The target is a cytochrome c from a Saprospiraceae bacterium, and the sequence used here may be just one domain of the protein.

Target sequence: MNKILSFIIVLSLLNSCNYVNYQQGQDLYKTNCATCHMPDGSGVNELYPSLNNLDQNSFNLSEMPCIIRNGLGNELSLIQMSGLEHLSEVEINNIVNYVLNDMNNLSLEFTIQQTEETLKDCSE

Its binding site consists mostly of loops, with a helical stretch alongside. The binder is a nanobody of 117 residues.

Starting design: QVQLQESGGGLVEAGGSLRLSCLGSGLTSILVVFGWFRQAPGKEREFVASIGSGGDITNYADSVKGRFTISRDNAKNTVYLQMSSLKPEDTAVYYCAGEDMFGDQVWGQGTQVTVSS

Co-folded model of the target and the binder:
Amino acid sequence: MNKILSFIIVLSLLNSCNYVNYQQGQDLYKTNCATCHMPDGSGVNELYPSLNNLDQNSFNLSEMPCIIRNGLGNELSLIQMSGLEHLSEVEINNIVNYVLNDMNNLSLEFTIQQTEETLKDCSE
Amino acid sequence: QVQLQESGGGLVEAGGSLRLSCLGSGLTSILVVFGWFRQAPGKEREFVASIGSGGDITNYADSVKGRFTISRDNAKNTVYLQMSSLKPEDTAVYYCAGEDMFGDQVWGQGTQVTVSS
Repeated sequence: MNKILSFIIVLSLLNSCNYVNYQQGQDLYKTNCATCHMPDGSGVNELYPSLNNLDQNSFNLSEMPCIIRNGLGNELSLIQMSGLEHLSEVEINNIVNYVLNDMNNLSLEFTIQQTEETLKDCSE
Repeated sequence: QVQLQESGGGLVEAGGSLRLSCLGSGLTSILVVFGWFRQAPGKEREFVASIGSGGDITNYADSVKGRFTISRDNAKNTVYLQMSSLKPEDTAVYYCAGEDMFGDQVWGQGTQVTVSS
């Protein structure tokens, strides 16, 4: 009886670990991103770029965690975007996966470890 | 690959006018904004003007507002900087730049503008 219960618990945990839920990423996007980029990622003309037409051939999508954390722009930049330095690595990972996989259907899941490694080296 | 090439620089008297052109080639459709920077001898490169890829949103450095106009002709894949009421302090190498939505830039080689007093 205890061995069967333990086996069921382990199987449930494995399934939960493999399940990706974009709802948390969507909620974080609505709170942190949608004011500028619109709820559907359409942006606002040339003022705020569209986020719902991404592809991995045109863009280096691995840069997204650092852009979210640090923003964009220096004295020689044409684009300025404030960073969201208060977001945790898990929150950034959730936003990235929502934008790439729900909004854009790219099937490019970033693990939390990949996001953490990227965020360690943003300035370098 | 995206490339930018400036033209139209030269010598002009103070109070005169000059139009710079920035011709794009290659995959310029990934660029969301274009701009002009300038660098005077012994100084750091500084922002002059920018225009969104749709041609509707422009920004200018305070030092050039009212004298310079940035514009874009999408059919010719060209960005323009119309300079009027030129001053000796406008003397610089002018650079065209383009930037994609991830902040990655492409730069032209520059064109010299010299304003004589």

Residues are numbered sequentially along each chain, with no antibody numbering scheme. All structures here are models, and every effect on binding is predicted from them rather than measured.

The site includes the target's loop residues E46, L47, P49, L54, F59 and L76 through I79, plus helical L61, E63, M64 and I67. The nanobody's CDR2 lies against E46, while CDR1, CDR3 and part of the framework cover the rest. Each variant makes one edit to the working design, the best so far, and is compared with it.

The first edit is Q105->M in CDR3, where the glutamine hydrogen-bonds to the backbone of target L76. The variant is predicted to bind much more weakly. Methionine rests against target L78 but cannot supply that bond, which suggests that the polar link is worth more here than extra hydrophobic contact.

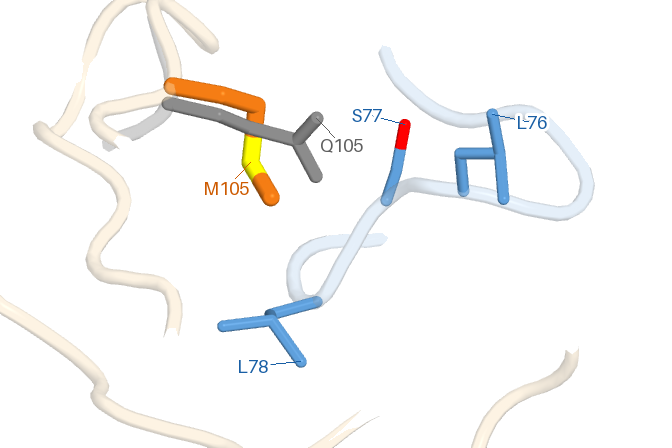
Q105->M beside target L76, S77 and L78, with the old side chain gray, the new one orange and the target's residues blue. Each close-up shows one of several predicted models, with close polar atoms joined by dashes; the text counts only contacts that most of the models share.

F34->L changes a CDR1 residue that only grazes target L78. Predicted affinity falls. Leucine grazes L78 too, but the binder's F102 loses contact with target E63. The phenylalanine may support the nanobody's own structure and so help position CDR3.

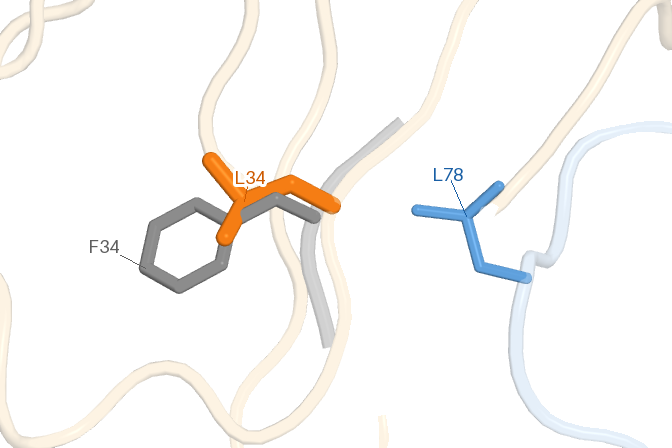
F34->L with target L78.

E99->K reverses a charge in CDR3. The glutamate lies against target S77, L78 and I79 and hydrogen-bonds to the backbone of the last two. The calculation strongly disfavors this edit, and no reliable pose emerges. A carboxylate can accept hydrogen bonds from backbone NH groups, whereas lysine cannot, so an anchor is probably lost.

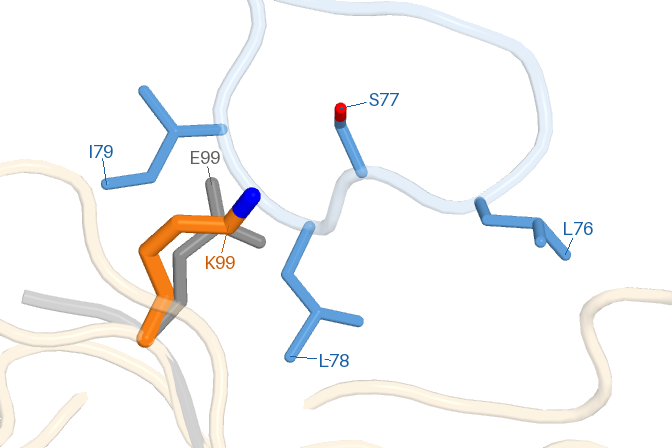
E99->K laid onto the earlier design's pose, with target L76, S77, L78 and I79.

G103->S adds a small side chain to a CDR3 position that brushes target L72. The modelled interaction gets far weaker, with no trustworthy placement of the binder. Perhaps the loop needs a backbone shape that only glycine adopts easily, or there is simply no room.

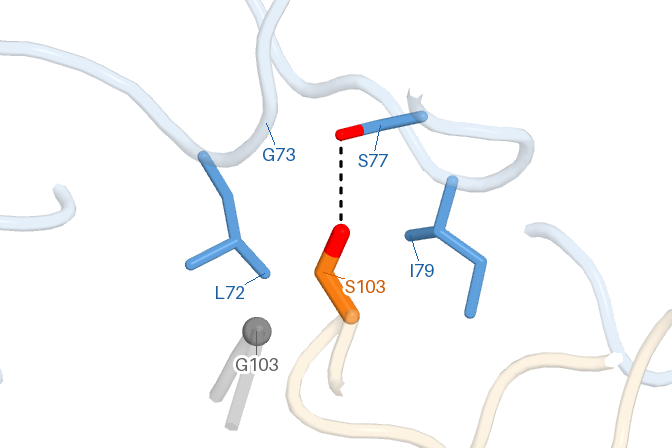
G103->S with target L72, G73, S77 and I79.

D100->F puts an aromatic ring in place of a CDR3 aspartate that lightly touches target F59 and I79. This is expected to reduce affinity. The ring only skims I79, while the binder's F102 trades contact with target E63 for N60. The added bulk seems to nudge the loop without finding a pocket.

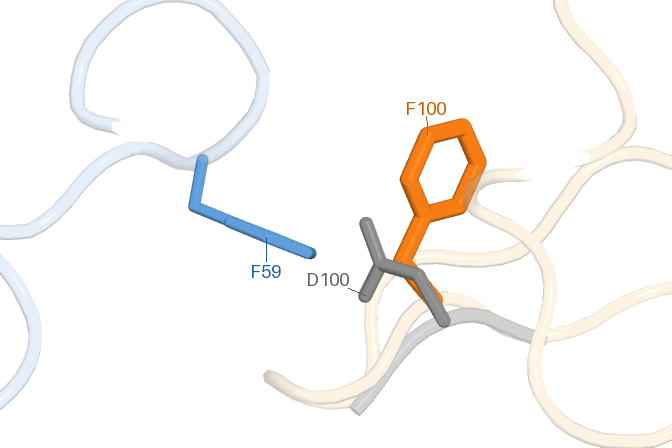
D100->F with target F59.

D56->N edits CDR2, where the aspartate makes a backbone hydrogen bond to target E46 and holds its negative charge close to that glutamate. Predicted affinity rises, and this variant becomes the working design. Asparagine keeps the backbone bond, adds a side-chain hydrogen bond and nestles against E46. Elsewhere, the binder's G54 loses its bond to E46 and its D100 settles against target F59. The likely benefit is that a repelling charge gives way to a similarly sized hydrogen-bond donor.

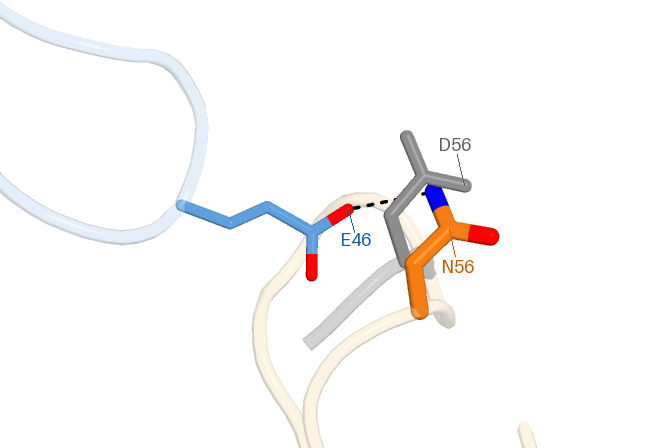
D56->N with target E46.

V33->A trims a CDR1 side chain that sits against target L78 and I79. The variant is predicted to bind more tightly, and the edit joins D56->N in the working design. Alanine retains only L78, and two other contacts disappear: binder F47 with target L78, and binder D100 with target F59. These losses do not explain the gain, though a smaller side chain might let the target loop sit more comfortably.

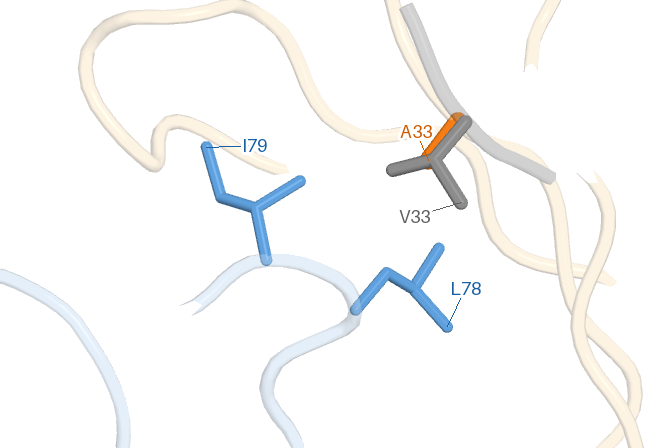
V33->A with target L78 and I79.

G55->K places a positive charge in CDR2, at a glycine whose backbone bonds to target E46. Predicted affinity drops sharply. Lysine keeps that bond and leans on target N45, but the binder's N56 loses its side-chain bond to E46. Its I57 and M101 also part from target L47 and F59, respectively. The edit probably distorts the turn, at a cost that a nearby opposite charge cannot repay.

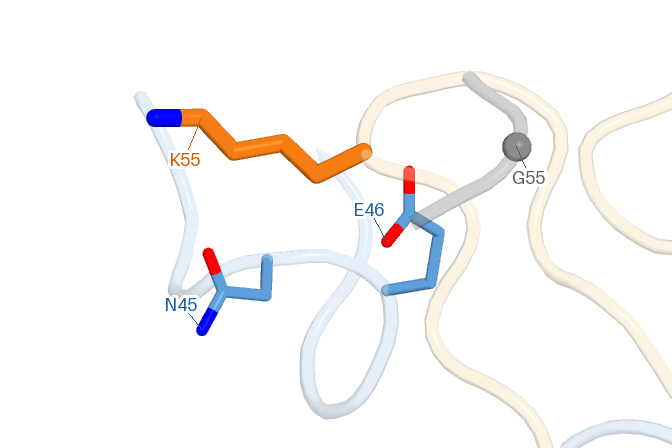
G55->K with target N45 and E46, the old binder laid onto the new pose.

I30->V shortens a CDR1 residue that, in the working design, rests on target F59. The modelled interaction is essentially unchanged, and isoleucine stays. Valine still reaches F59, so either branched hydrophobic side chain appears to serve.

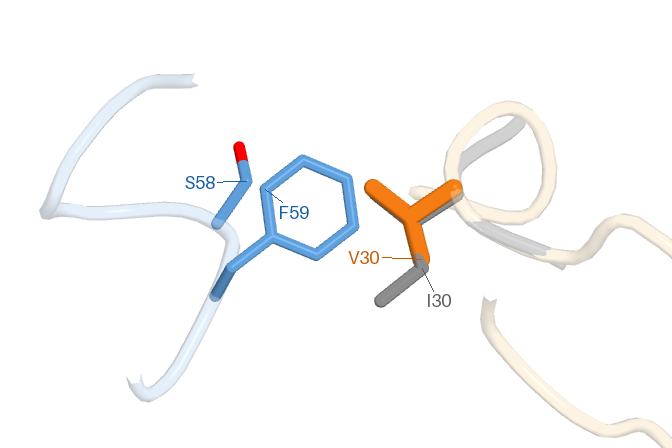
I30->V with target S58 and F59.

M101->F alters the CDR3 residue that fits among target P49, L54 and F59. The variant is predicted to bind far more weakly, and the model cannot place it with confidence. Both residues are hydrophobic, so shape is the likely issue: methionine can bend into a space that a rigid ring may not fit.

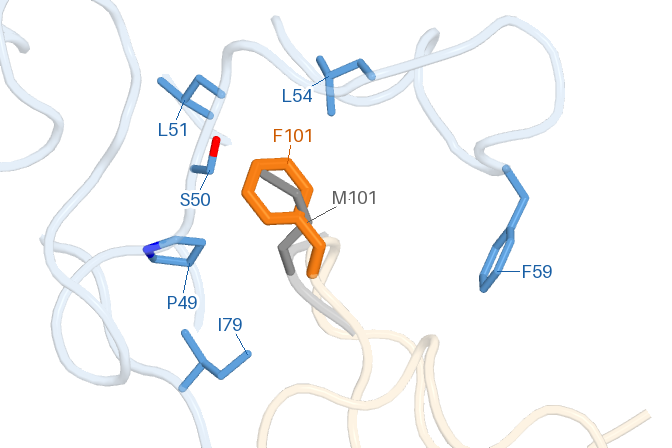
M101->F with target P49, S50, L51, L54, F59 and I79.

G35->Y introduces a large side chain at a CDR1 position in marginal contact with target L78. It is heavily disfavored by the calculation. Tyrosine meets target S77 and bonds to the L78 backbone, while the binder's F47 and S50 pick up target L76 and L78, respectively. However, binder F37 loses both leucines and binder R45 loses L76. The ring apparently pushes the target loop out of its seat on the framework.

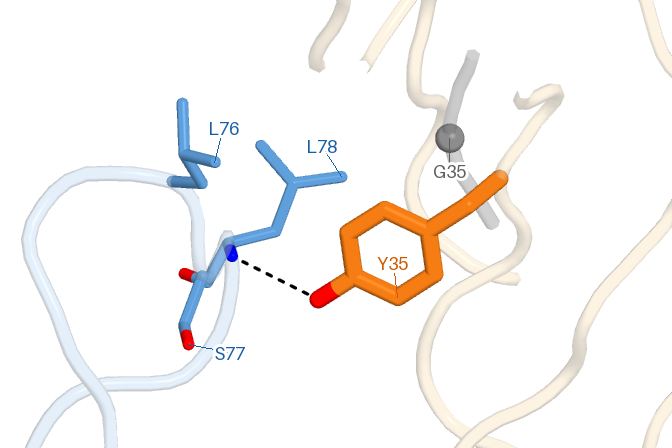
G35->Y with target L76, S77 and L78.

G98->V changes a CDR3 glycine that also just reaches target L78. The modelled interaction weakens greatly. Valine makes no consistent target contact, and although binder F47 regains L78, binder M101 loses target F59. A branched side chain here may shift the base of CDR3.

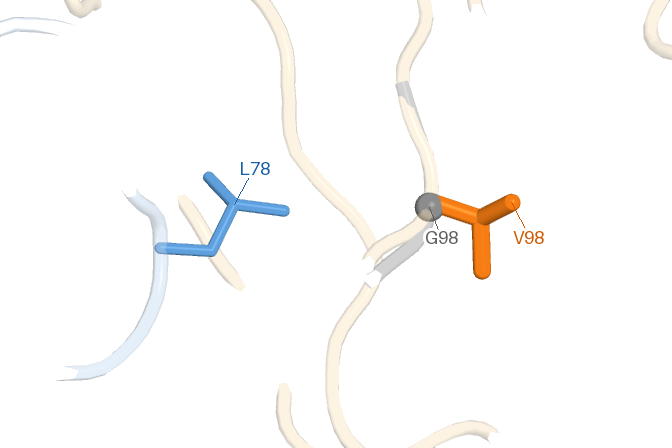
G98->V with target L78.

G35->D tries a short, acidic residue at the CDR1 glycine bordering target L78. This is expected to reduce affinity severely, and it yields no dependable pose. Crowding could contribute, as with tyrosine, and burying a charge beside leucine would add to the cost.

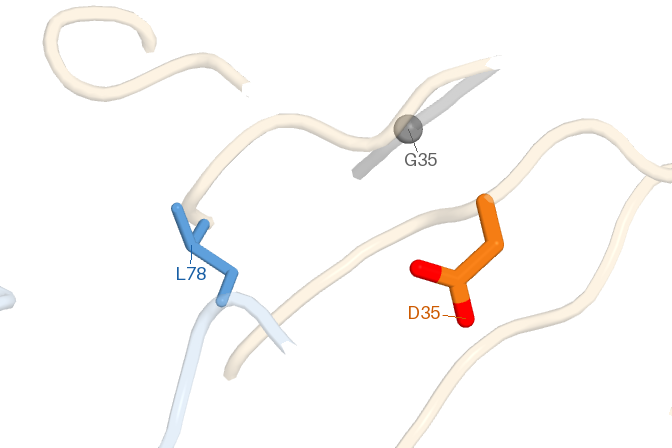
G35->D with target L78.

G52->N edits a CDR2 glycine that now makes only faint contact with target E46. Predicted affinity declines. Asparagine gets no better hold on E46, and the binder's G55 and N56 lose their hydrogen bonds to it. The glycine probably lets the loop take the shape those bonds require.

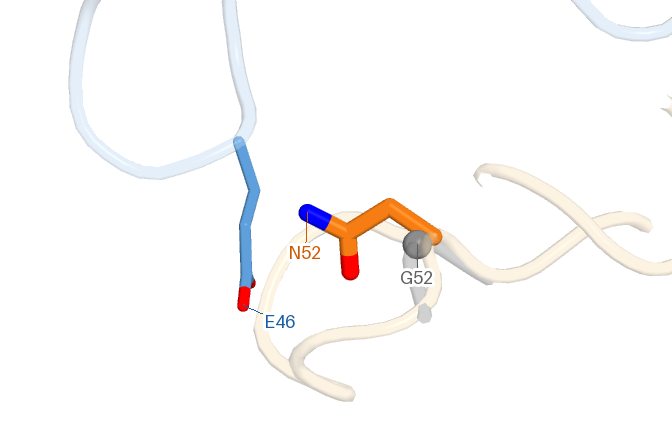
G52->N with target E46.

G35->M offers a flexible hydrophobic side chain at the glycine next to target L78. The variant is predicted to bind much more weakly and has no convincing pose. With aromatic, acidic and flexible nonpolar replacements all faring badly, lack of space is the simplest shared explanation.

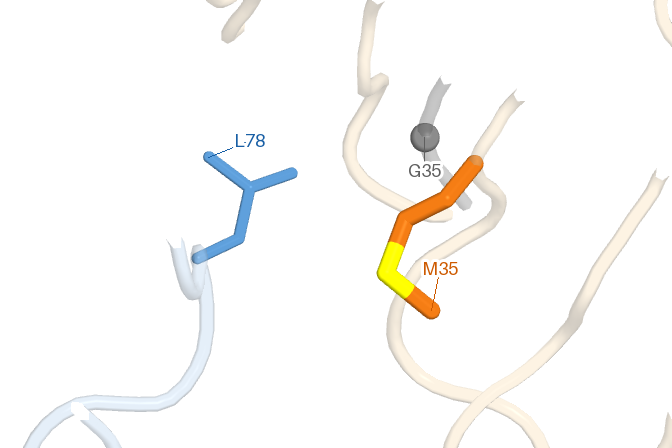
G35->M with target L78.

I30->E puts a charge on the CDR1 residue lying against target F59. The modelled interaction becomes much weaker. Glutamate leaves F59 and only brushes target S58. Since valine kept the contact and was tolerated, this position seems to need nonpolar surface more than an exact length.

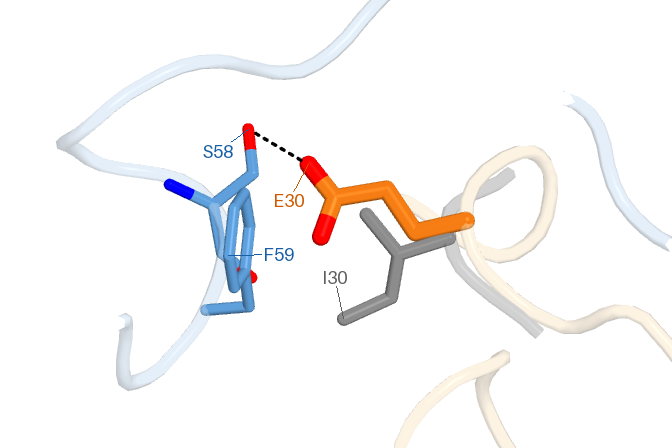
I30->E with target S58 and F59.

The best design overall carries V33->A and D56->N. The calculation favors it by a wide margin over the start, although its predicted interface is only moderately confident.

Final design: QVQLQESGGGLVEAGGSLRLSCLGSGLTSILVAFGWFRQAPGKEREFVASIGSGGNITNYADSVKGRFTISRDNAKNTVYLQMSSLKPEDTAVYYCAGEDMFGDQVWGQGTQVTVSS

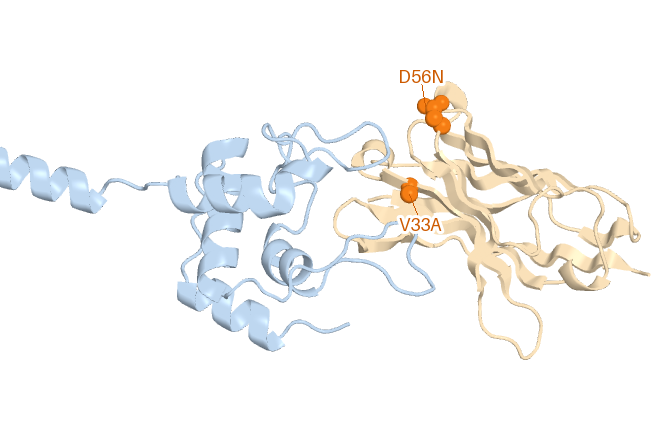
The whole final complex, with the target pale blue, the binder pale orange and the side chains that differ from the start as orange spheres.

For this target, the predictions favor a close fit around its L76 to I79 loop. The binder's E99 and Q105 provide polar side chains that bond to that loop's backbone, while V32, a small A33, F37 and R45 cradle its hydrophobic residues. At the patch around target F59, they favor a branched nonpolar residue at binder position 30 and a flexible methionine at 101. The binder's F102 extends this contact onto the helix, though it was never varied. At target E46, they favor a neutral hydrogen-bond donor at binder position 56, backed by main-chain bonds from G55, N56 and I57.

The predictions argue against a negative charge at binder position 56 or 30, rings at 100 or 101, a leucine at 34, and giving up the hydrogen bonds from 99 and 105. They also favor keeping the binder's glycines at 35, 52, 55, 98 and 103, where every added side chain lowers predicted affinity, probably by taking up needed space or reshaping a loop.